# Antibody variants against a DUF2007 protein

The target is a DUF2007 domain-containing protein from Paludibacter sp. 47-17, possibly a single domain of it.

Target sequence: MDDKLVKLKTYERMEEALLDQGILAENNIQCSIQNSVSAEILPMLYELDEGIALLVFEQDENKAREILKDYHQADITP

Starting antibody Fv: VH: EVQLQQSGTVLARPGTSVKMSCKASGYTFTNRFIHWVKQRPGQGLEWIGSINPKTGILNYKQKFKGKAKLTAVTSASTAYMEVNSLTNEDSAVYYCTRLNRLLVLDYWGQGTLVTVSA VL: DIQMTQTTSSLSASLGDRVTIGCRASQDILFLLNWYQQKPDGAVRLLIYYADKLASGVPSRFSGSGSGTHFSLTISNLEQEDIGTYFCHQTLNVSRTFGSGTKLEIK

Structure prediction before any mutation:
């Protein structure tokens, strides 16, 4: 099993990341949220990895991107 | 206006199957998951599973795998649930409900009453 | 799975009262908690989503609060039409778990 995780997208707000995580989970894509604390704990390192990131397995990256793209394009109807 | 119209009351014998329907209107059917919920008499709400009508992707609560079968016919804007091998424990009202863009169950069908008796 | 507990199974109150219904999650679910009303005829509607946001068409006498593992639904100025059963519901994961429900009756 290939366990390599890749960063799919970064976010400024946790609620945005949680929505995308939920969308992927509903579509059976395993994912996780990485919330950076480096700027608060190690301020000199904050430029290396900042923000809130959504991670997926590398093998799912393209599928996950397509799912999120399609979802957000369709979201204006009730 | 969004509506989910469910099929009528079913009286069934133990050991048989029932297939119920949930017809959606007022939105693009393929854009939203349909979820199903069970409520036994005098009891709370229990999630059964969900279907993405566009892709056919399914999720089931473990106890309902093999017991419930979710399908959708996009040309008819209708979701279906079949419950097999009926017992008294399957006597319940079954709801369909829609997952909105924020992943919240926002519209509910009126429920389908299934009564299983010998 | 995430267990949702509503310790009060039924509650009697008078018209005009302020009523609070509690809900507890077995693990941190952040703000991902909704409230539903089931009328006596079985009709179910969304009241509150994301812990404290009022759903469209719901009277402002309904409000929600809480985060993490403790949540509450408050009904101010109780009216006859508020008779029903109230369920909390977690949306952190796809298993989607409901609380056991709190039945509200008017004296």
């Amino acid at each position: 099993m290939d366990d390599k995780l890749v960063k799919l997208k970064t976010y400024e707000r946790m609620e945005e990341a949680l929505l995308d995580q939920g969308i992927l989970a509903e579509n059976n894509i395993q994912c996780s949220i990485q919330n950076s604390v480096s700027a608060e704990i190690l301020p000199m390192l904050y430029e290396l990895d900042e923000g809130i990131a959504l991670l997926v397995f590398e093998q799912d990256e393209n599928k996950a991107r397509e799912i999120l793209k399609d979802y957000h394009q369709a979201d204006i109807t009730p | 206006e969004v509506q989910l119209q469910q099929s009528g009351t079913v009286l069934a014998r133990p050991g048989t199957s029932v297939k119920m329907s949930c017809k959606a209107s007022g939105y693009t059917f393929t854009n939203r998951f349909i979820h199903w919920v069970k409520q036994r008499p005098g009891q709370g709400l229990e999630w059964i599973g969900s279907i993405n009508p566009k892709t056919g992707i399914l999720n089931y609560k473990q106890k309902f795998k093999g017991k419930a079968k979710l399908t959708a016919v996009t040309s008819a804007s209708t979701a279906y649930m079949e419950v097999n091998s009926l017992t008294n424990e399957d006597s319940a009202v079954y709801y369909c409900t829609r997952l909105n863009r924020l992943l919240v169950l926002d519209y509910w069908g009126q429920g389908t009453l299934v009564t299983v008796s010998a | 799975d995430i267990q949702m507990t509503q310790t009060t199974s039924s509650l009697s109150a008078s018209l005009g009262d302020r009523v609070t219904i509690g809900c507890r999650a077995s693990q941190d679910i952040l703000f991902l908690l909704n409230w539903y009303q089931q009328k006596p005829d079985g009709a179910v509607r969304l009241l509150i989503y994301y812990a404290d946001k009022l759903a469209s068409g719901v009277p402002s006498r309904f409000s929600g609060s809480g985060s993490g593992t403790h949540f509450s639904l408050t009904i101010s100025n109780l009216e006859q039409e508020d008779i029903g059963t109230y369920f909390c519901h977690q949306t952190l994961n796809v298993s989607r778990t409901f609380g056991s429900g709190t039945k509200l009756e008017i004296k």

The site is mostly helical, combining the target's Glu15 to Asn28 stretch with its C-terminal region, Asp70 to Pro78. Numbering is sequential along each chain and follows no antibody scheme. All structures and binding outcomes here are predictions, with no experimental measurements behind them.

## 1. Heavy F33R, K54R and L103P

Computed binding goes down sharply with heavy F33R, K54R and L103P. In the starting design, heavy Phe33 rests on target Glu26, heavy Lys54 grazes target Asp70, and heavy Leu103 fits against target Leu19, Gly22 and Ile23. The variant has no reliable pose, so lost hydrophobic packing is only a plausible cause.

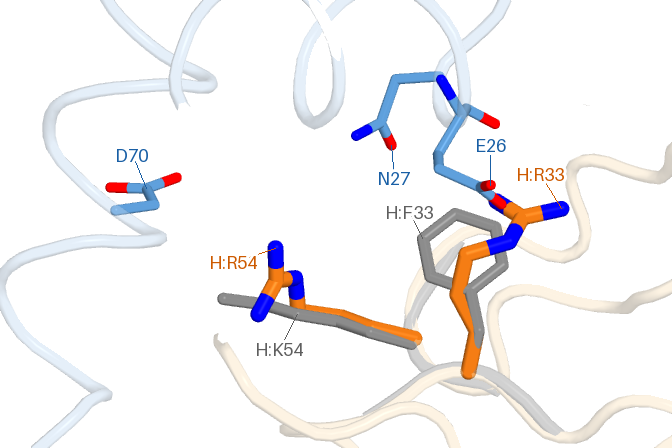
Heavy F33R and K54R on the earlier design's pose, with old side chains gray, new ones orange, and target Glu26, Asn27 and Asp70 blue. Here and below, any dashes link polar atoms that lie close in one sampled model; the discussion ignores those that don't recur across predictions.

## 2. Heavy R98F, R101H and L103Y

Heavy R98F, R101H and L103Y send computed binding far down. They replace, respectively, a hydrogen bond donor to target Pro78's backbone, the salt bridge partner of target Asp75, and the leucine over target Gly22. The new complex is too uncertain to show which matters most.

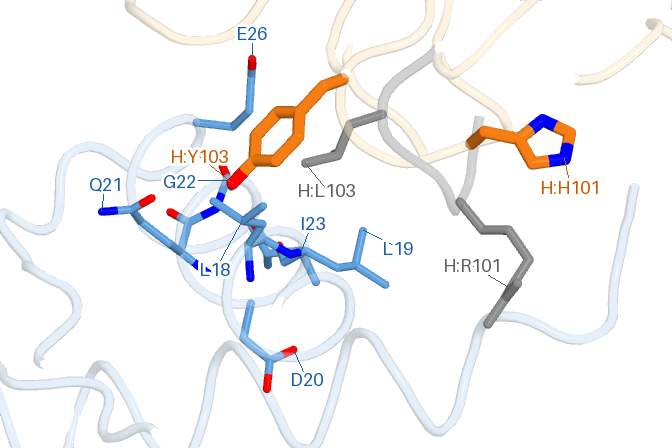
Heavy L103Y and R101H on the earlier pose, with target Leu19, Gly22 and Ile23.

## 3. Heavy R32L and S50A, light L30M

With heavy R32L, heavy S50A and light L30M, computed binding goes down. Heavy position 32 trades a hydrogen bond to target Thr77's backbone for packing against target Ile76. Heavy Ala50 loses serine's faint contact with target Glu26, while light Met30 stays on target Leu18. New contacts, from heavy Asn31 to target Asp75's backbone and heavy Arg101 to target Ile76, apparently do not compensate.

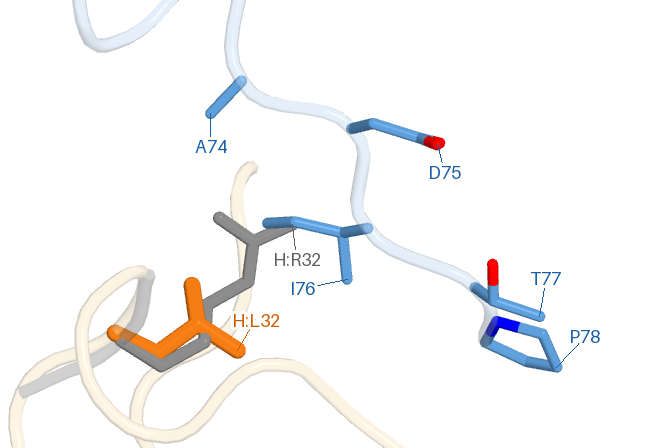
Heavy R32L with target Ile76, Thr77 and Pro78.

## 4. Heavy S50G

Computed binding goes up with heavy S50G, which becomes the incumbent. Serine only brushes target Glu26 and glycine makes no lasting contact, so the contacts do not explain the gain. Removing the side chain may give neighbors room to settle.

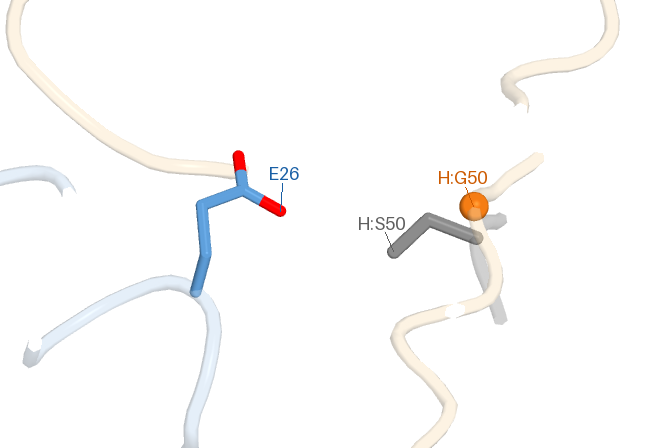
Heavy S50G with target Glu26.

## 5. Heavy R101K, light K53R and A55Q

Adding heavy R101K, light K53R and light A55Q takes computed binding up, and all are carried forward. Heavy Lys101 keeps the backbone hydrogen bond to target Tyr71, and light position 55 remains off the target. Light Arg53 forms a salt bridge with target Glu15, which lysine hardly reaches. Arginine's longer reach is a likely contributor, though it is not tested alone.

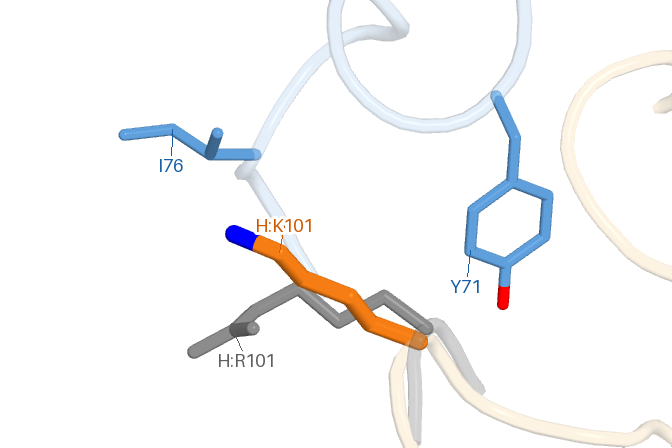
Heavy R101K with target Tyr71 and Ile76.

## 6. Heavy I57V, light L33A and T91N

Heavy I57V, light L33A and light T91N move computed binding up and join the incumbent. The shorter heavy Val57 stays against target Asn27 but gives up packing with target Asn28. Neither light position holds the target before or after, although light Val94 gains packing on target Glu26. An indirect adjustment of the loops is possible.

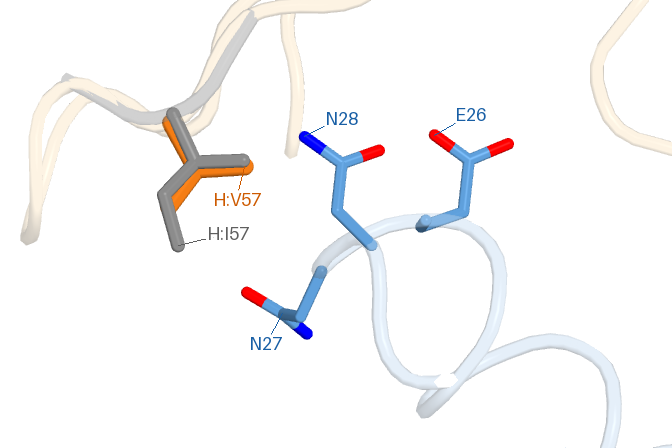
Heavy I57V with target Glu26, Asn27 and Asn28.

## 7. Heavy K101R

Computed binding is essentially unchanged by heavy K101R, so the incumbent keeps lysine. In this background, either residue lies against target Asp75, forms a salt bridge with it, and bonds through its backbone to target Tyr71. Either positive side chain seems to serve. Heavy Arg32 regains its bond to target Thr77's backbone without evident benefit.

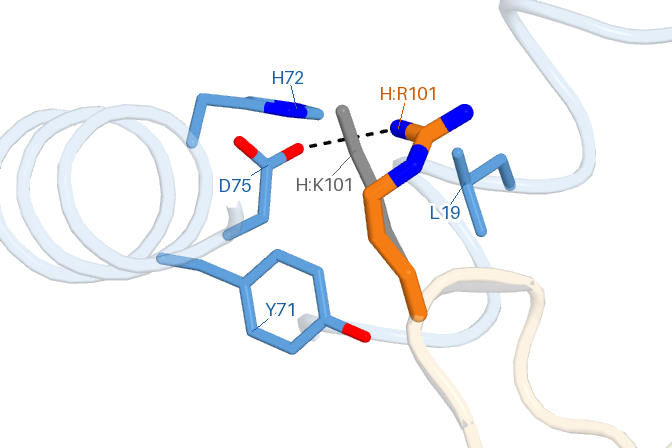
Heavy K101R with target Tyr71 and Asp75.

## 8. Heavy N100R

Heavy N100R alone drives computed binding far down. Heavy Asn100 hydrogen-bonds through its backbone to target Tyr71, whereas the variant cannot be placed with confidence. Arginine has the same backbone groups, which suggests that asparagine's side chain helps the loop fit or hold its shape.

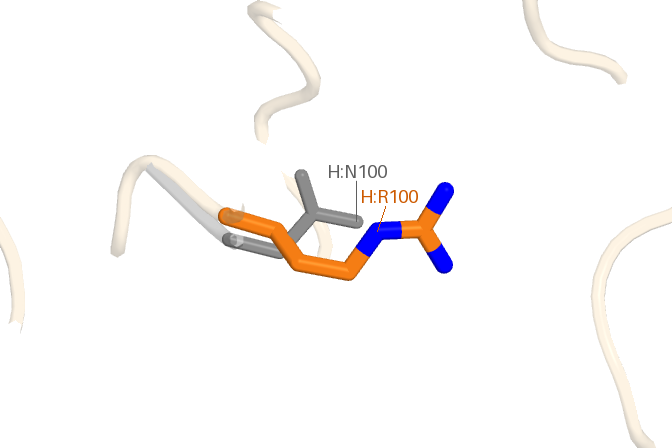
Heavy N100R laid onto the earlier pose.

## 9. Heavy R32H and L102T, light L30Y

Computed binding goes down steeply under heavy R32H, heavy L102T and light L30Y. Heavy His32 loses arginine's glancing contacts with the target's tail, and heavy position 102 still skims target Leu19 and Tyr71. Light Tyr30 keeps target Leu18 and adds target Met14. Elsewhere, heavy Phe33 and Asn52 lose their hold on target Asn27, and heavy Asn59 its bond to target Asn28, which may outweigh the added packing.

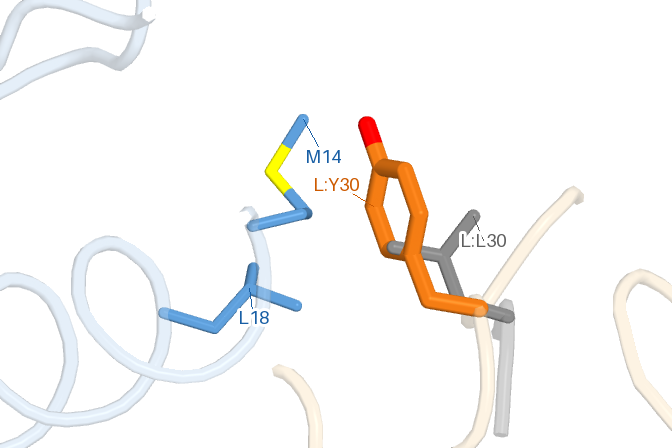
Light L30Y with target Met14 and Leu18.

## 10. Heavy N52S, N59G and L99F

Together, heavy N52S, N59G and L99F bring computed binding far down. In the incumbent, heavy Asn52 bonds to target Asn27, heavy Asn59 bonds to target Asn28 and the Glu26 backbone, and heavy Leu99 leans on target Glu26. No dependable pose emerges. Serine and glycine probably cannot replace the amides' bonds, and phenylalanine may crowd the helix.

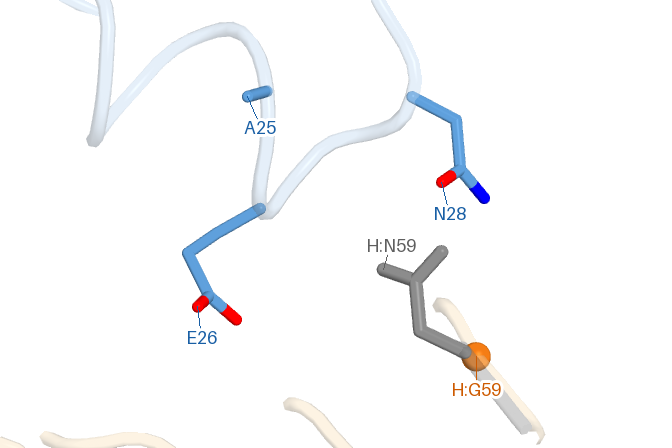
Heavy N59G on the earlier pose, with target Ala25, Glu26 and Asn28.

## 11. Heavy L102I, light F31D and L32F

For heavy L102I with light F31D and L32F, computed binding goes down heavily. Heavy Leu102 is a marginal contact, but light Phe31 and Leu32 cover target Leu18, with the phenylalanine also on target Glu15. The new pose is unresolved. Aspartate would remove a hydrophobic surface and could repel target Glu15.

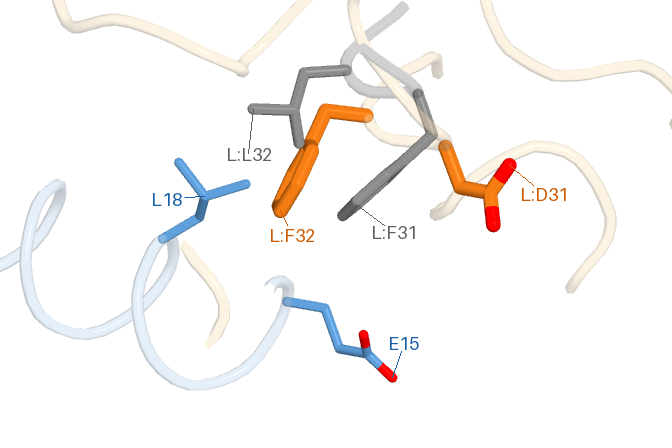
Light L32F and F31D with target Glu15 and Leu18.

## 12. Heavy N100S, light F31D and R53K

Heavy N100S, light F31D and light R53K push computed binding far down. Heavy Ser100 merely grazes target Tyr71, without the backbone bond. Light Asp31 and Lys53 both disengage, ending their packing and salt bridge at target Glu15, and light Leu30 and Leu32 slip off target Leu18. The light chain's grip on this patch appears to fail as a unit.

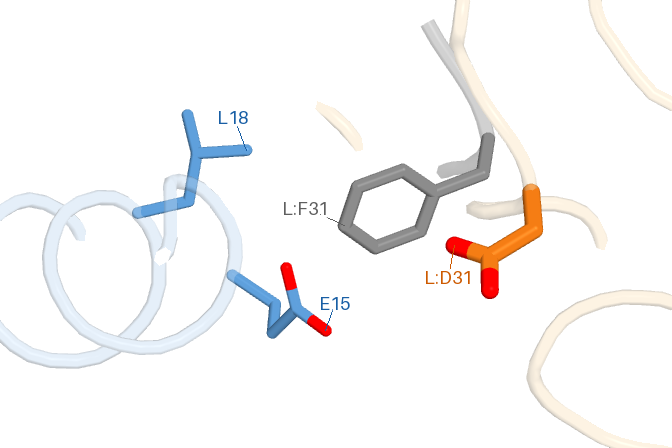
Light F31D with target Glu15 and Leu18.

## 13. Heavy F33Q and N52Q, light R53I

Computed binding goes a long way down with heavy F33Q, heavy N52Q and light R53I. Heavy Gln33 keeps only a trace of the ring's packing on target Glu26 and Asn27. Heavy Gln52 loses the bond to target Asn27, suggesting that amide reach matters, and uncharged light Ile53 cannot pair with target Glu15. Heavy His35, Val57 and Leu58 also lose contacts along target Glu26 to Asn28.

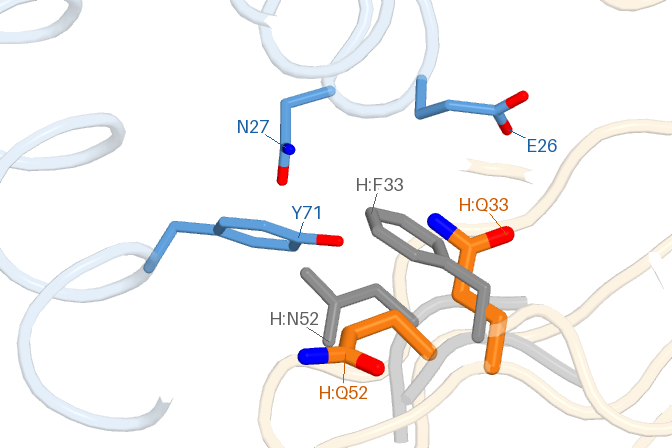
Heavy F33Q and N52Q with target Glu26, Asn27 and Tyr71.

## 14. Heavy G26Y, T55D and L58I

After heavy G26Y, T55D and L58I, computed binding goes down. Heavy Tyr26 loses a faint contact with target Pro78, heavy Asp55 remains marginal at target Asn27, and heavy Ile58 lacks leucine's backbone bond to target Asn28. Heavy Val2, Phe33 and His35 lose contacts with target Pro78, Asn27 and Glu26, respectively, which suggests a wider shift.

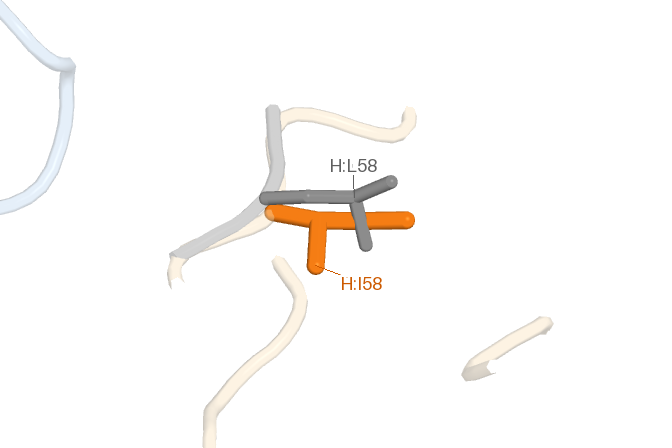
Close-up of heavy L58I.

## 15. Heavy R32F, F33S and L102Y

Heavy R32F, F33S and L102Y take computed binding down sharply. Serine removes the ring lying on target Glu26 and Asn27, while the new aromatics replace residues that only skim the target. Without a trustworthy pose, lost packing cannot be separated from crowding.

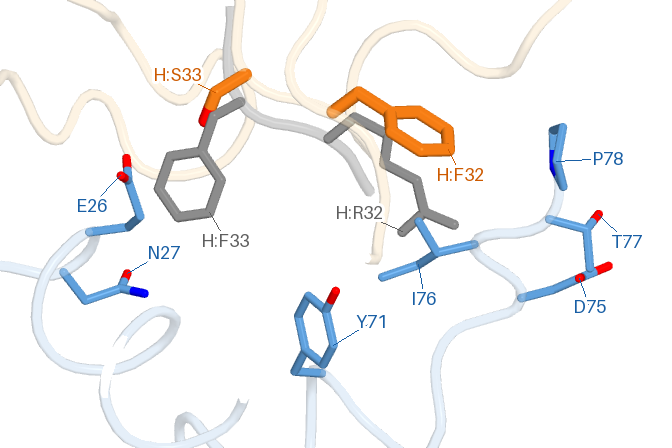
Heavy R32F and F33S with target Glu26, Asn27, Tyr71 and Asp75 to Pro78.

## 16. Heavy N100F

With heavy N100F alone, computed binding goes far down. The incumbent's backbone bond to target Tyr71 gives way to an uncertain complex. Arginine also fares badly here, and the serine-containing variant loses that bond, so the loop may need asparagine's particular size and polarity.

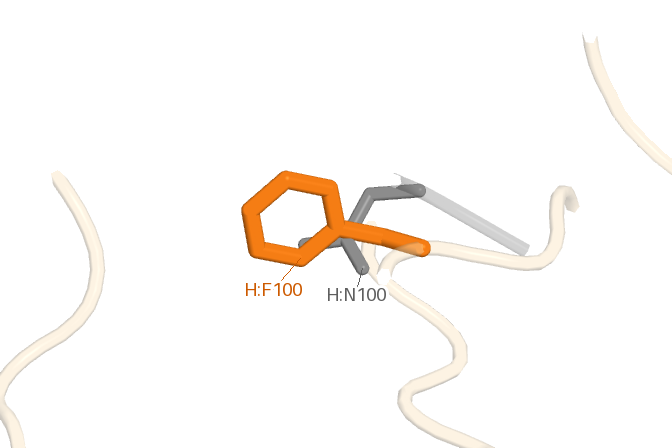
Heavy N100F laid onto the earlier pose.

## 17. Heavy R32L, L58R and L102W

Computed binding goes down steeply with heavy R32L, L58R and L102W. Beforehand, heavy Arg32 brushes the target's tail, heavy Leu58 bonds through its backbone to target Asn28, and heavy Leu102 skims target Leu19 and Tyr71. No credible pose remains. Every variant altering heavy position 32 or 102 fares worse, but none isolates either.

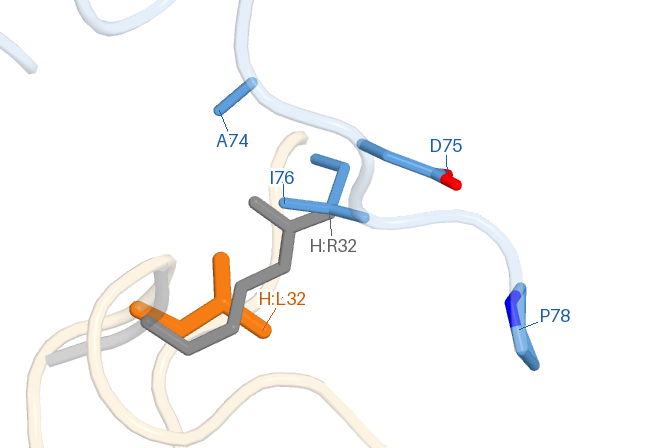
Heavy R32L with target Ala74, Asp75, Ile76 and Pro78.

## The final design and what the target wants

The best design is variant 6, with computed binding far above the start. It carries heavy S50G, I57V and R101K, and light L33A, K53R, A55Q and T91N.

Final sequence: VH: EVQLQQSGTVLARPGTSVKMSCKASGYTFTNRFIHWVKQRPGQGLEWIGGINPKTGVLNYKQKFKGKAKLTAVTSASTAYMEVNSLTNEDSAVYYCTRLNKLLVLDYWGQGTLVTVSA VL: DIQMTQTTSSLSASLGDRVTIGCRASQDILFLANWYQQKPDGAVRLLIYYADRLQSGVPSRFSGSGSGTHFSLTISNLEQEDIGTYFCHQNLNVSRTFGSGTKLEIK

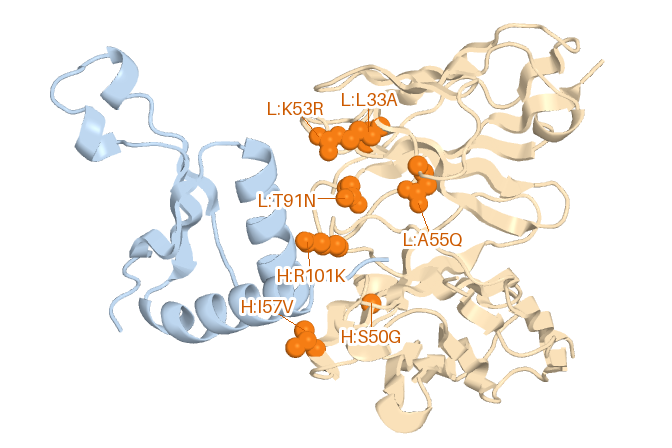
The final complex, target pale blue and binder pale orange, with side chains that differ from the start as orange spheres.

Along the target's Glu15 to Ile23 helix, the predictions favor hydrophobic cover: light Leu30, Phe31 and Leu32 around target Leu18, and heavy Leu103 over target Leu19, Gly22 and Ile23. They favor positive partners for the site's acids: light Arg53 for target Glu15, light Arg96 for target Glu26, and lysine or arginine at heavy position 101 for target Asp75.

At target Glu26 to Asn28, the favored design combines packing from heavy Phe33, Val57 and Leu99 with hydrogen bonds from heavy His35, Asn52, Asn59 and the Leu58 backbone. Single substitutions support glycine over serine at heavy position 50 and asparagine at heavy position 100; most other preferences rest on grouped substitutions or modelled contacts.

The predictions argue against bulky residues at heavy position 100 and, less directly, against an acid facing target Glu15, losing the heavy Phe33 ring, or adding peripheral packing at the expense of hydrogen bonds to target Asn27 and Asn28.